# An antibody Fv against ApaG, substitution by substitution

The target is protein ApaG from Chromohalobacter salexigens: MSELVEHIQVHVEPEYQAGESAPGDQRYVFSYTITVHNRSAHSIQLLARHWKITQSSGKVQEVRGKGVIGQQPLIGPGQQFRYTSRAVLDGPVGVMEGSYTCLDTTEQRAFEVPIAAFRLAGPNQVH

The starting Fv, numbered sequentially along each chain (H: heavy, L: light, target residues unprefixed): VH: QVQLQESGAGLVKPSETLSLTCGVAGGSIFNYKWSWIRQPPGKGLEWIGEIDDSGSTNYNPSLKSRVTISVDTSKSQFSLKLSSVTAADTAVYYCARSDFIFDNPIDFKYWGQGTLVTVSS VL: DIQMTQSPSILSASVGDRVTITCRASQSGFATVAWYQQKPGKAPTLVIYDDYRLQSGVPSRFSGTESGTEFTLTISSLQPDDFATYYCQQKYNGLWTFGQGTKLEIK

Co-folded model of the target and the binder:
């Protein structure tokens, strides 16, 4: 049996926010827009998120919480949910990765959706 | 720095539509959510609804049947229409920007100064 | 739906007093709470966000705490500028919800 998670796509679009950043105060702001696309035949509900943020200095931060942006969206078959949030770092480069805890509302079974690592980089940090 | 300013008619007749615009200056309208909040004289704050730059909205269920929020990204503005007003809709109306950090709802840091709208014959 | 219940509704106090305003959420563990100060005729201003983080420019006599569904705003030594109305606020299930407010008055 193929697992439900194989049909859940997560796309992330990060962007440095120069106008909200203050490098002289070690504040680097990024927006990230995430699209969760349910390509399965089941309805799912996004219950919780877990983020791990690793900066180039080696500093690590973890964030856990219910929902995303104050919501636990129900995403029907073939549907998607898109949201934007922000990351605030004290250095110019980092990596975010994590997972969503989701509920298959058809089978009433929880499962994890991994979020592949994505880079947060300020200007002049692009290879 | 971000600055918000409400504008629109300060007097609206009962049964008509209240219409306000919020101008956004000193910052980007993209990648944020934008809210309308009201406060009847001598009373508390009531959130009306929010919109993002894609036009996606979220409304207070108690007002949802009468509320339309829209955005014009080319003018850096968003707007409120509240239909079929009564005296109970008399309030100071604020616009505000909401923020989300690591998917956590954080606050309304930036508010407009507010504009009083009176519903009266 | 979440309800945010503030107590007390009115608080009378003197300059120098330690005061505490409580906000109770009807459900636990969804999002963090922000606190706003509002003076007559003015827009609210942010005081505390993320339960206990002090907004830039806010005096250190302000603090916030969280315990389950109970959130507090404390002013350790009340100053004349602190007499205002205070609101707590949270987002739950797509809805931003304010407490009903606490008016802090001079005794």
């Amino acid at each position: 049996m193929s697992e439900l998670v194989e049909h859940i796509q997560v796309h992330v679009e990060p962007e440095y926010q120069a106008g909200e950043s203050a490098p002289g105060d070690q504040r680097y702001v990024f927006s990230y827009t995430i699209t969760v696309h349910n390509r399965s035949a089941h309805s799912i509900q996004l219950l919780a998120r877990h983020w791990k943020i690793t900066q180039s200095s080696g500093k690590v931060q973890e964030v856990r919480g219910k929902g995303v942006i104050g919501q636990q969206p129900l995403i029907g078959p073939g549907q998607q949910f898109r949201y934007t949030s922000r990351a605030v770092l004290d250095g110019p480069v980092g990596v975010m990765e994590g997972s969503y805890t989701c509920l298959d509302t058809t089978e009433q079974r929880a499962f994890e959706v991994p979020i592949a690592a994505f880079r947060l980089a300020g200007p002049n940090q692009v290879h | 720095q971000v600055q918000l300013q409400e504008s629109g008619a300060g007097l609206v007749k009962p049964s008509e539509t209240l219409s306000l615009t919020c101008g956004v200056a000193g910052g980007s309208i993209f990648n944020y959510k934008w809210s309308w909040i009201r406060q009847p004289p001598g009373k508390g704050l009531e959130w009306i609804g929010e919109i993002d730059d894609s036009g996606s909205t979220n409304y207070n269920p108690s007002l949802k049947s009468r509320v339309t929020i829209s955005v014009d990204t080319s003018k850096s503005q968003f707007s409120l229409k509240l239909s079929s007003v009564t005296a109970a809709d008399t309030a100071v109306y604020y616009c505000a920007r909401s923020d989300f950090i690591f998917d956590n709802p954080i606050d309304f840091k930036y508010w407009g100064q507010g504009t009083l709208v009176t519903v009266s014959s | 739906d979440i309800q945010m219940t503030q107590s007390p509704s009115i608080l009378s106090a003197s300059v120098g007093d330690r005061v505490t305003i409580t906000c109770r959420a009807s459900q636990s563990g969804f999002a963090t709470v922000a606190w706003y100060q509002q003076k007559p005729g003015k827009a609210p201003t942010l005081v505390i966000y993320d339960d206990y983080r002090l907004q830039s420019g806010v005096p250190s006599r302000f603090s916030g705490t969280e315990s389950g569904t109970e959130f507090t705003l404390t002013i350790s030594s009340l100053q004349p500028d602190d007499f205002a109305t205070y609101y707590c606020q949270q987002k739950y299930n797509g809805l931003w919800t304010f407490g009903q407010g606490t008016k802090l008055e001079i005794k």

All structures and changes in binding described here are predictions, not measurements.

## The heavy-chain loops at Glu20, Arg49 and Trp51

The first step pairs H:Y32F with H:D103G, and predicted affinity falls. H:Phe32 still rests against Glu20 and Arg86 but lacks the hydroxyl that hydrogen-bonds to Glu20. H:Asp103 sits among Tyr32, Arg49, Trp51, Val68 and Tyr83, where the aromatic side chains donate hydrogen bonds to its carboxylate. Glycine keeps the backbone bonds but vacates this pocket. Either loss could contribute, and the starting design remains the parent.

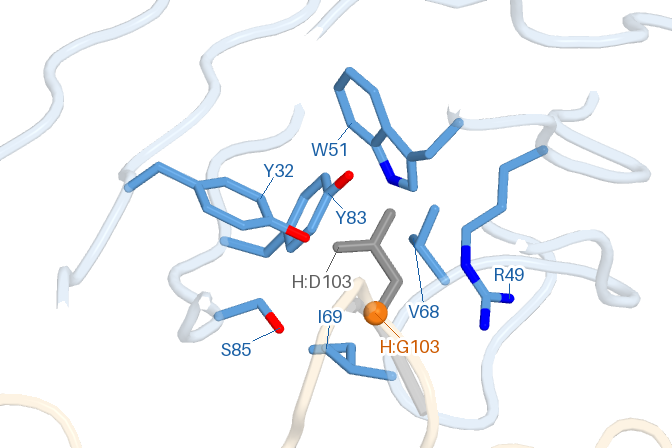
H:D103G beside target Tyr32, Trp51 and Tyr83, with the old side chain gray, the new residue orange and the target's residues blue. In every panel, a dashed line is a polar contact in that particular model; only those that persist from model to model count as bonds in the text.

With H:Y32F and H:F100T, the design is expected to be a far weaker binder. Threonine preserves the contacts with Ile69 and Ser85 and adds hydrogen bonds to Ser85 and the Thr84 backbone. CDR-H1, however, loosens: H:Phe32 leaves Glu20, and H:Asn31 leaves Ser31 and Thr84. The cost may lie in that wider shift more than in either side chain.

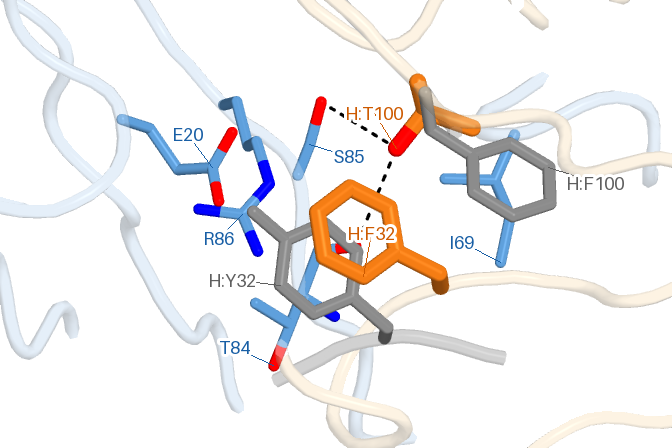
H:F100T and H:Y32F with target Glu20, Ile69, Thr84, Ser85 and Arg86.

Combining H:Y32F with H:N104T raises predicted affinity slightly. H:Asn104 only grazes Arg49, whereas the threonine hydrogen-bonds to it, and a salt bridge appears between L:Asp51 and Lys66. These gains plausibly offset the missing hydroxyl at H:32 and the approach of L:Arg53 to the similarly charged Arg49. This variant becomes the parent.

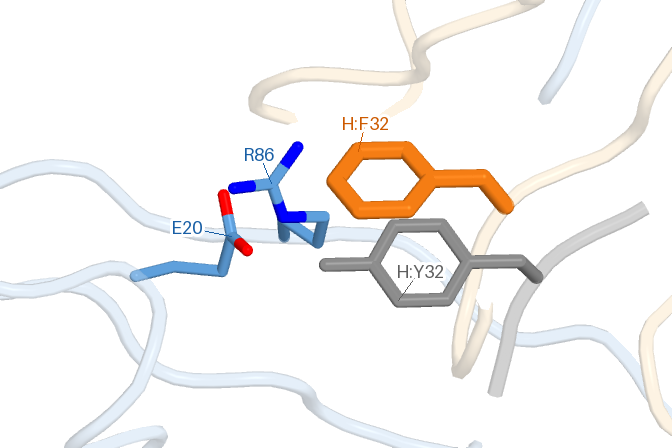
H:Y32F next to target Glu20 and Arg86.

## The CDR-H3 tip and the light-chain flank

The next step makes H:F102G, H:D103G and L:A31I, and predicted affinity is about unchanged. The glycines give up the hydrophobic contacts of H:Phe102 with Ile53, Val63, Ala87 and Met96, along with the aspartate's pocket interactions. Their main chain still bonds to Tyr32, Arg49, Ile69, Ser85 and Arg86, which suggests that backbone does much of this loop's work. L:Ile31 retains alanine's backbone bond to Lys66. The parent stays.

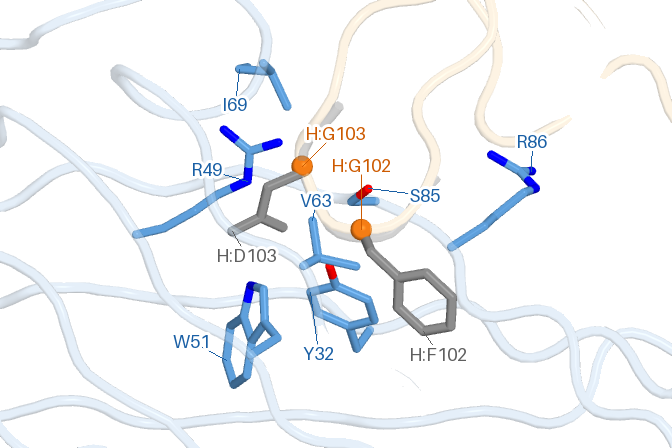
H:F102G and H:D103G among target Tyr32, Arg49, Trp51, Val63 and Arg86.

On their own, H:F102G and H:D103G underperform the parent in silico. The same side-chain contacts disappear, and H:Pro105 also comes away from Ile69 and Gly70. Since only L:A31I separates this variant from the previous one, the isoleucine appears to compensate in that setting, although its own contacts do not show how.

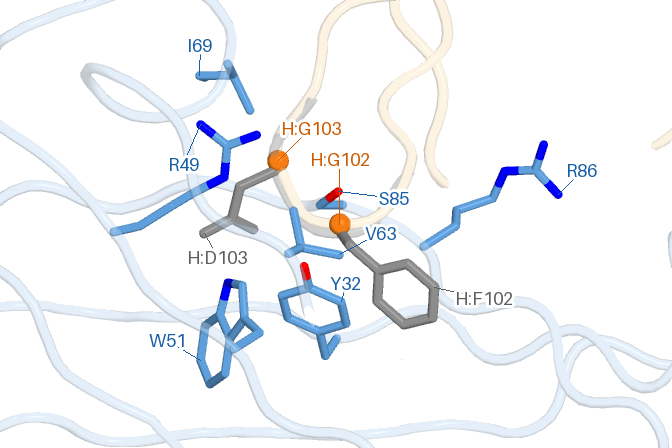
H:F102G and H:D103G facing target Trp51, Val63, Ile69 and Ser85.

The combination of H:D103Y, H:P105T and L:F30L is computed to be strongly unfavorable. The Fv can no longer be placed reliably, so its new contacts are unknown. In the parent, these positions fill the Trp51 pocket, cover Ile69 and Gly70, and lie along the stretch from Lys66 to Gln72. Tyrosine may be too large for the pocket, but its effect is not isolated.

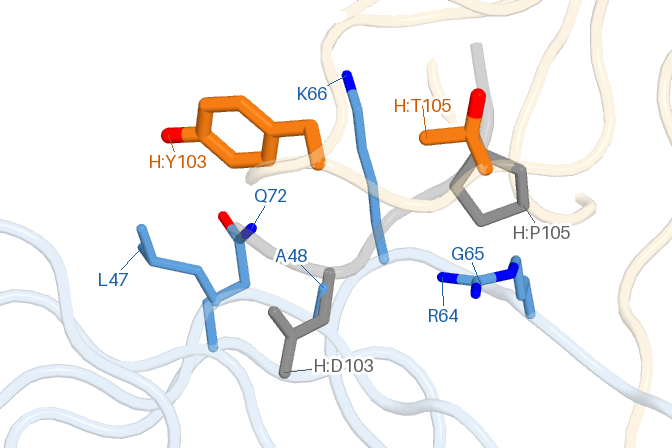
H:D103Y and H:P105T near target Arg64, Lys66 and Gln72, with the parent superimposed on the variant's pose.

Introducing H:F32Y, H:F100T and L:F30L leaves predicted binding roughly level. The restored tyrosine hydrogen-bonds to Glu20 and Arg86, and H:Thr100 keeps the contacts of the phenylalanine it replaces. L:Leu30 trades the ring's broad contact with Lys66, Gly67, Gly70, Gln71 and Gln72 for a main-chain bond to Gln72. Gains and losses may cancel, and nothing is carried forward.

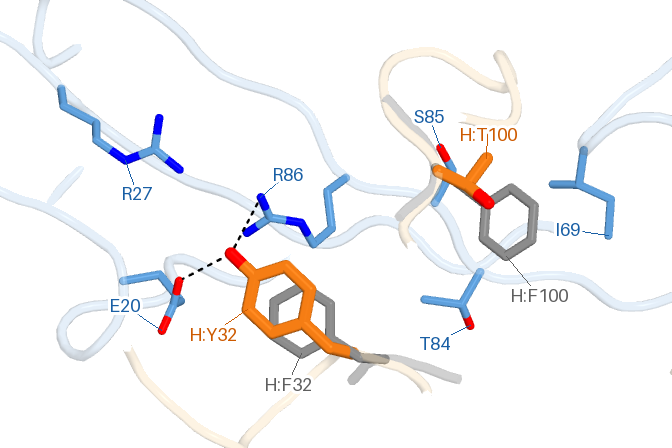
H:F100T and H:F32Y alongside target Glu20, Ile69, Ser85 and Arg86.

For H:F100T with L:K91N, the predicted effect is slightly positive. Threonine still touches Ile69 and keeps the backbone bonds to Ser85 and Arg86, so the ring seems dispensable here. L:Lys91 only brushes Ile69, and the asparagine has no persistent partner, leaving the gain unexplained by contacts. Both substitutions enter the parent. It now carries H:Phe32 with H:Thr100, the pair that fares badly in the second step, so the background evidently matters.

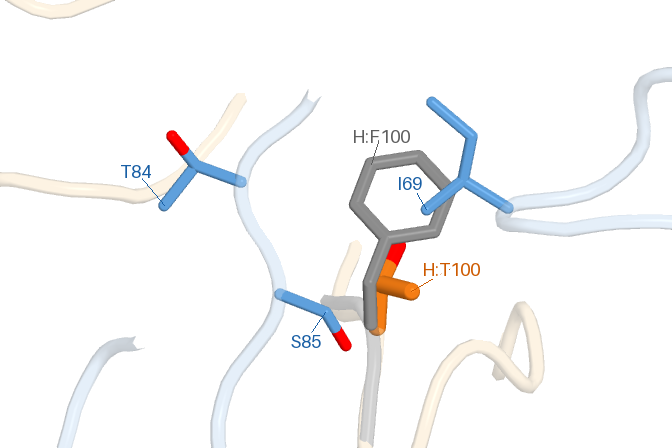
H:F100T against target Ile69, Thr84 and Ser85.

With H:F102G, H:P105L and L:W96K, predicted affinity rises. Glycine again surrenders the hydrophobic patch around Val63 while adding a backbone bond to Ser85. Leucine takes over proline's place on Ile69 and Gly70, and neither residue at L:96 engages the target steadily. Nearby, H:Thr100 gains a bond to the Thr84 backbone, while H:Asp99 loses its salt bridge to Arg86. A more flexible loop may settle better against this strand, though no single substitution can take the credit. All three pass into the parent.

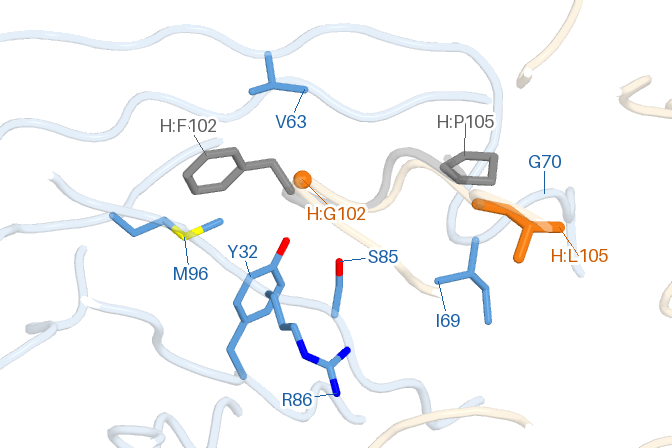
H:F102G and H:P105L with target Val63, Ile69, Gly70, Ser85 and Met96.

## Around Arg86, Arg49 and Gln72

Together, H:F32E and H:I101G are computed to be about neutral. Glutamate forms a salt bridge with Arg86 but drops the contact with Glu20, and H:101 hardly reaches Ser85 and Arg86 with or without a side chain. H:Thr100 loses its bonds to the backbone of Thr84 and Arg86, which may cancel the benefit of the charge pair. Neither substitution is kept.

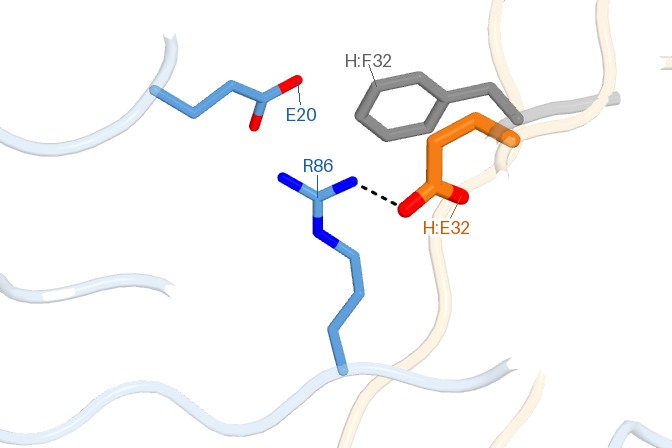
H:F32E near target Glu20 and Arg86.

A step carrying H:D103Q and H:T104W makes predicted affinity fall sharply. No dependable binding mode emerges to compare with the parent's pocket hydrogen bonds and its H:Thr104 bond to Arg49. Glutamine is longer than aspartate and uncharged, and tryptophan adds considerable bulk next door, so the loop tip may no longer fit.

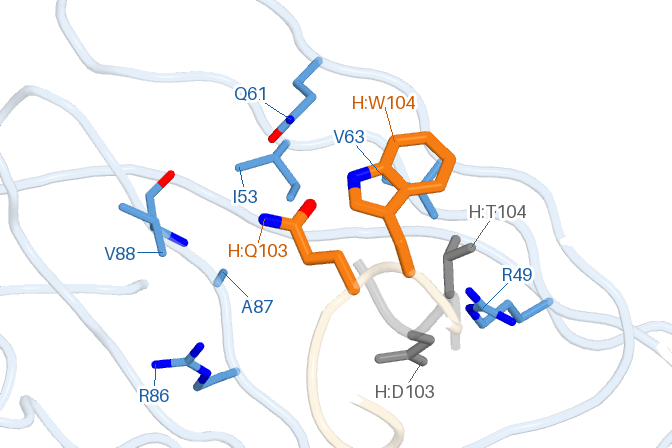
H:D103Q and H:T104W near target Arg49, Val63 and Arg86, with the parent overlaid on the variant's pose.

The variant with H:N31Q and L:F30T is expected to be a slightly weaker binder. Glutamine keeps the backbone bond to Arg86 and reaches far enough to hydrogen-bond with Gln17 and Ser31. L:Thr30, however, touches only Gln72 of the stretch that phenylalanine covers. Glycines leave backbone exposed for a flat ring to lie on, and losing that fit may outweigh the new polar contacts, including those the light chain makes to Lys66.

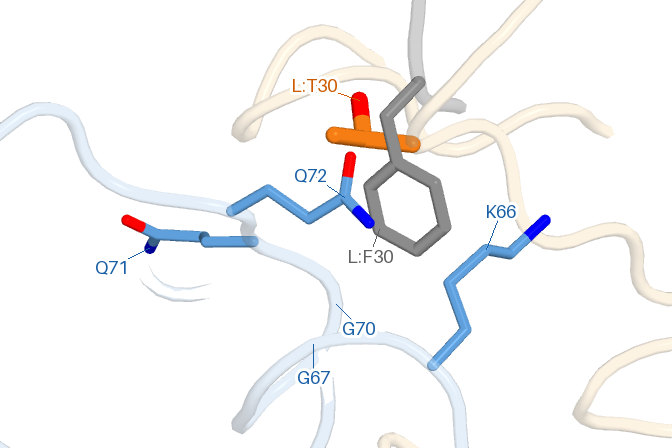
L:F30T along target Lys66, Gly67, Gly70, Gln71 and Gln72.

Pairing H:F30S with H:D103G makes little difference in silico, and the parent stays. H:30 is at the fringe of Arg86 either way. H:Gly103 empties the pocket but holds the backbone bonds to Tyr32, Ile69 and Ser85. New contacts elsewhere, including a salt bridge from L:Glu66 to Lys66, may make up for the carboxylate.

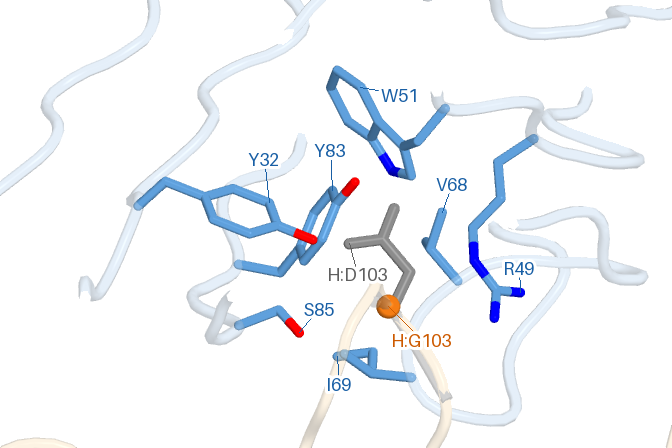
H:D103G surrounded by target Tyr32, Arg49, Trp51, Val68 and Tyr83.

When H:T104W is combined with L:F30S, the predicted effect is negative. Tryptophan exchanges the hydrogen bond to Arg49 for contact with Arg49, Val63, Arg64 and Gly65. Serine bonds to Gln72 but leaves the rest of the phenylalanine's footprint bare. Either exchange could be costly. Because tryptophan is accommodated here, H:D103Q is the likelier cause of the earlier loss of a defined pose.

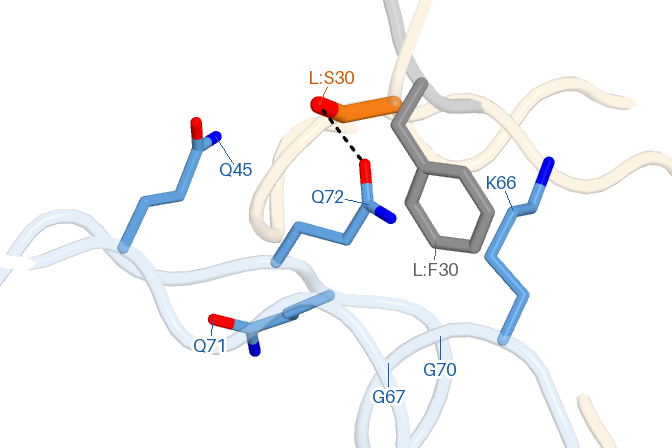
L:F30S beside target Gln45, Lys66, Gly70 and Gln72.

## The Glu20 edge, CDR-L3 and the Trp51 pocket

Predicted affinity holds about steady with H:F32Y and L:N91S. The tyrosine hydroxyl adds hydrogen bonds to Glu20 and Arg86. In the current parent, L:Asn91 bonds to the Gly70 backbone, and the shorter serine loses that bond. This could be an even trade, and it is not adopted.

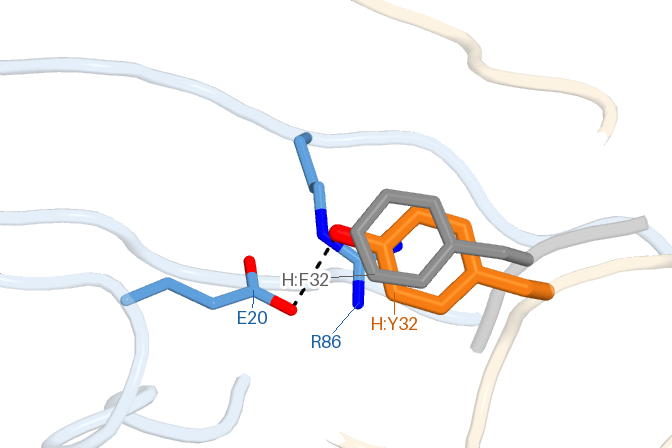
H:F32Y with target Glu20 and Arg86.

The design bearing H:T100E and H:D103M underperforms by a wide margin in silico, and its placement is too uncertain for contacts to be read. Glutamate would bring a charge to where threonine meets Ile69, while methionine cannot reproduce aspartate's hydrogen bonding to Tyr32, Trp51 and Tyr83. Either mismatch might dislodge the loop.

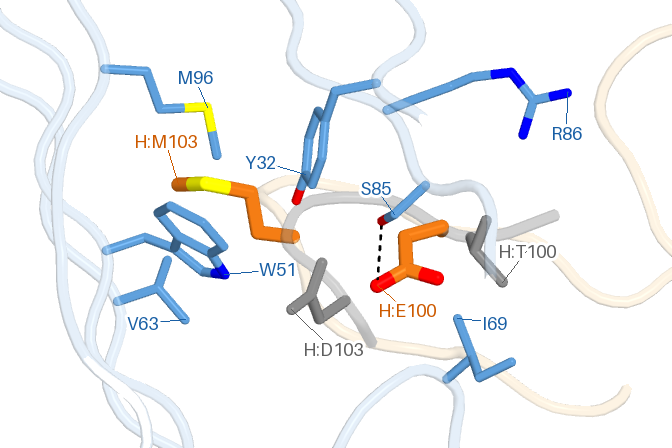
H:D103M and H:T100E among target Tyr32, Trp51, Ile69 and Arg86.

The pair H:F32Y and L:N93R is expected to bind about as well as the parent, which is retained. Tyrosine again bonds to Glu20 and Arg86, while neither asparagine nor arginine at L:93 makes lasting contact with the target. Taken with the other steps that restore it, the hydroxyl seems to be worth little, perhaps because water serves these charged partners equally well.

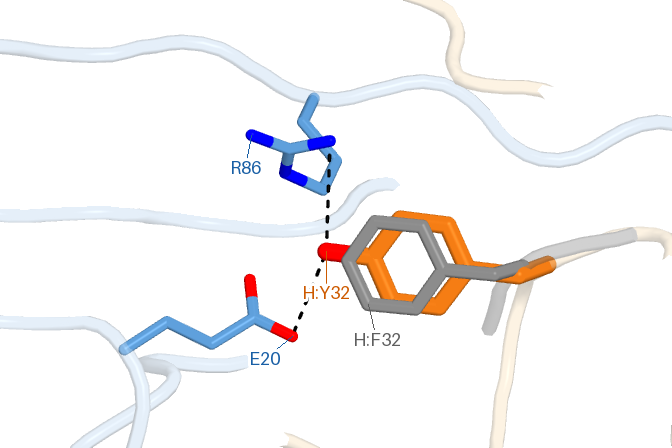
H:F32Y facing target Glu20 and Arg86.

With H:D103Y and L:F30L, predicted affinity falls steeply. The substitutions remove the carboxylate from the Trp51 pocket and the ring from the Lys66 to Gln72 stretch, and no trustworthy arrangement of the complex results. L:F30L is compatible with a defined pose in an earlier step, whereas neither variant containing H:D103Y has one, so suspicion rests mainly on the tyrosine.

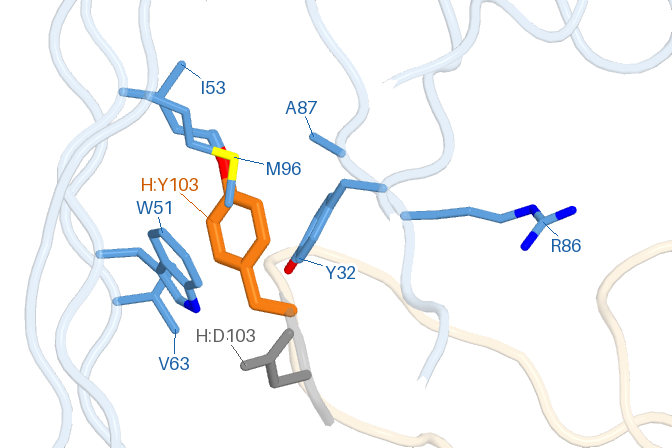
H:D103Y near target Tyr32, Trp51, Ile53, Val63 and Met96.

## The whole interface

The best design overall is the parent established by H:F102G, H:P105L and L:W96K: VH: QVQLQESGAGLVKPSETLSLTCGVAGGSIFNFKWSWIRQPPGKGLEWIGEIDDSGSTNYNPSLKSRVTISVDTSKSQFSLKLSSVTAADTAVYYCARSDTIGDTLIDFKYWGQGTLVTVSS VL: DIQMTQSPSILSASVGDRVTITCRASQSGFATVAWYQQKPGKAPTLVIYDDYRLQSGVPSRFSGTESGTEFTLTISSLQPDDFATYYCQQNYNGLKTFGQGTKLEIK

It also carries H:Y32F, H:F100T, H:N104T and L:K91N. Its interface is modelled with confidence, and it is expected to be a far stronger binder than the starting Fv.

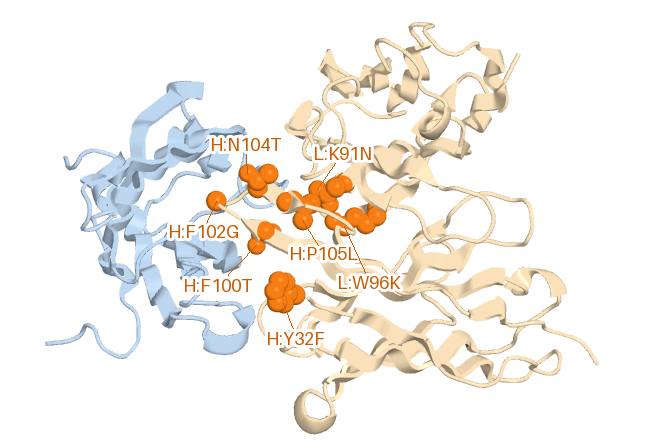
The final complex, with ApaG pale blue, the Fv pale orange and the side chains that differ from the start as orange spheres.

The predictions favor a CDR-H3 whose backbone can hydrogen-bond to Tyr32, Arg49, Ile69, Ser85 and Arg86. Threonine at H:100 and glycine at H:102 suffice for this, although their success depends on the accompanying substitutions. Aspartate at H:103 best matches the donors Tyr32, Trp51 and Tyr83, with glycine tolerated only in some combinations. The preferred loop continues with a small hydrogen-bonding residue at H:104 for Arg49 and a nonpolar one at H:105 over Ile69 and Gly70.

On the flanks, the predictions favor phenylalanine at L:30 along Lys66 to Gln72, and accept either phenylalanine or tyrosine at H:32 beside Glu20 and Arg86. Asparagine at L:91 offers a bond to the Gly70 backbone. They argue most strongly against a larger side chain at H:103, since every variant with tyrosine, glutamine or methionine there lacks a reliable pose, and more tentatively against tryptophan at H:104 or a small polar residue at L:30. Extra hydrogen bonds at the rim are no assurance of higher predicted affinity.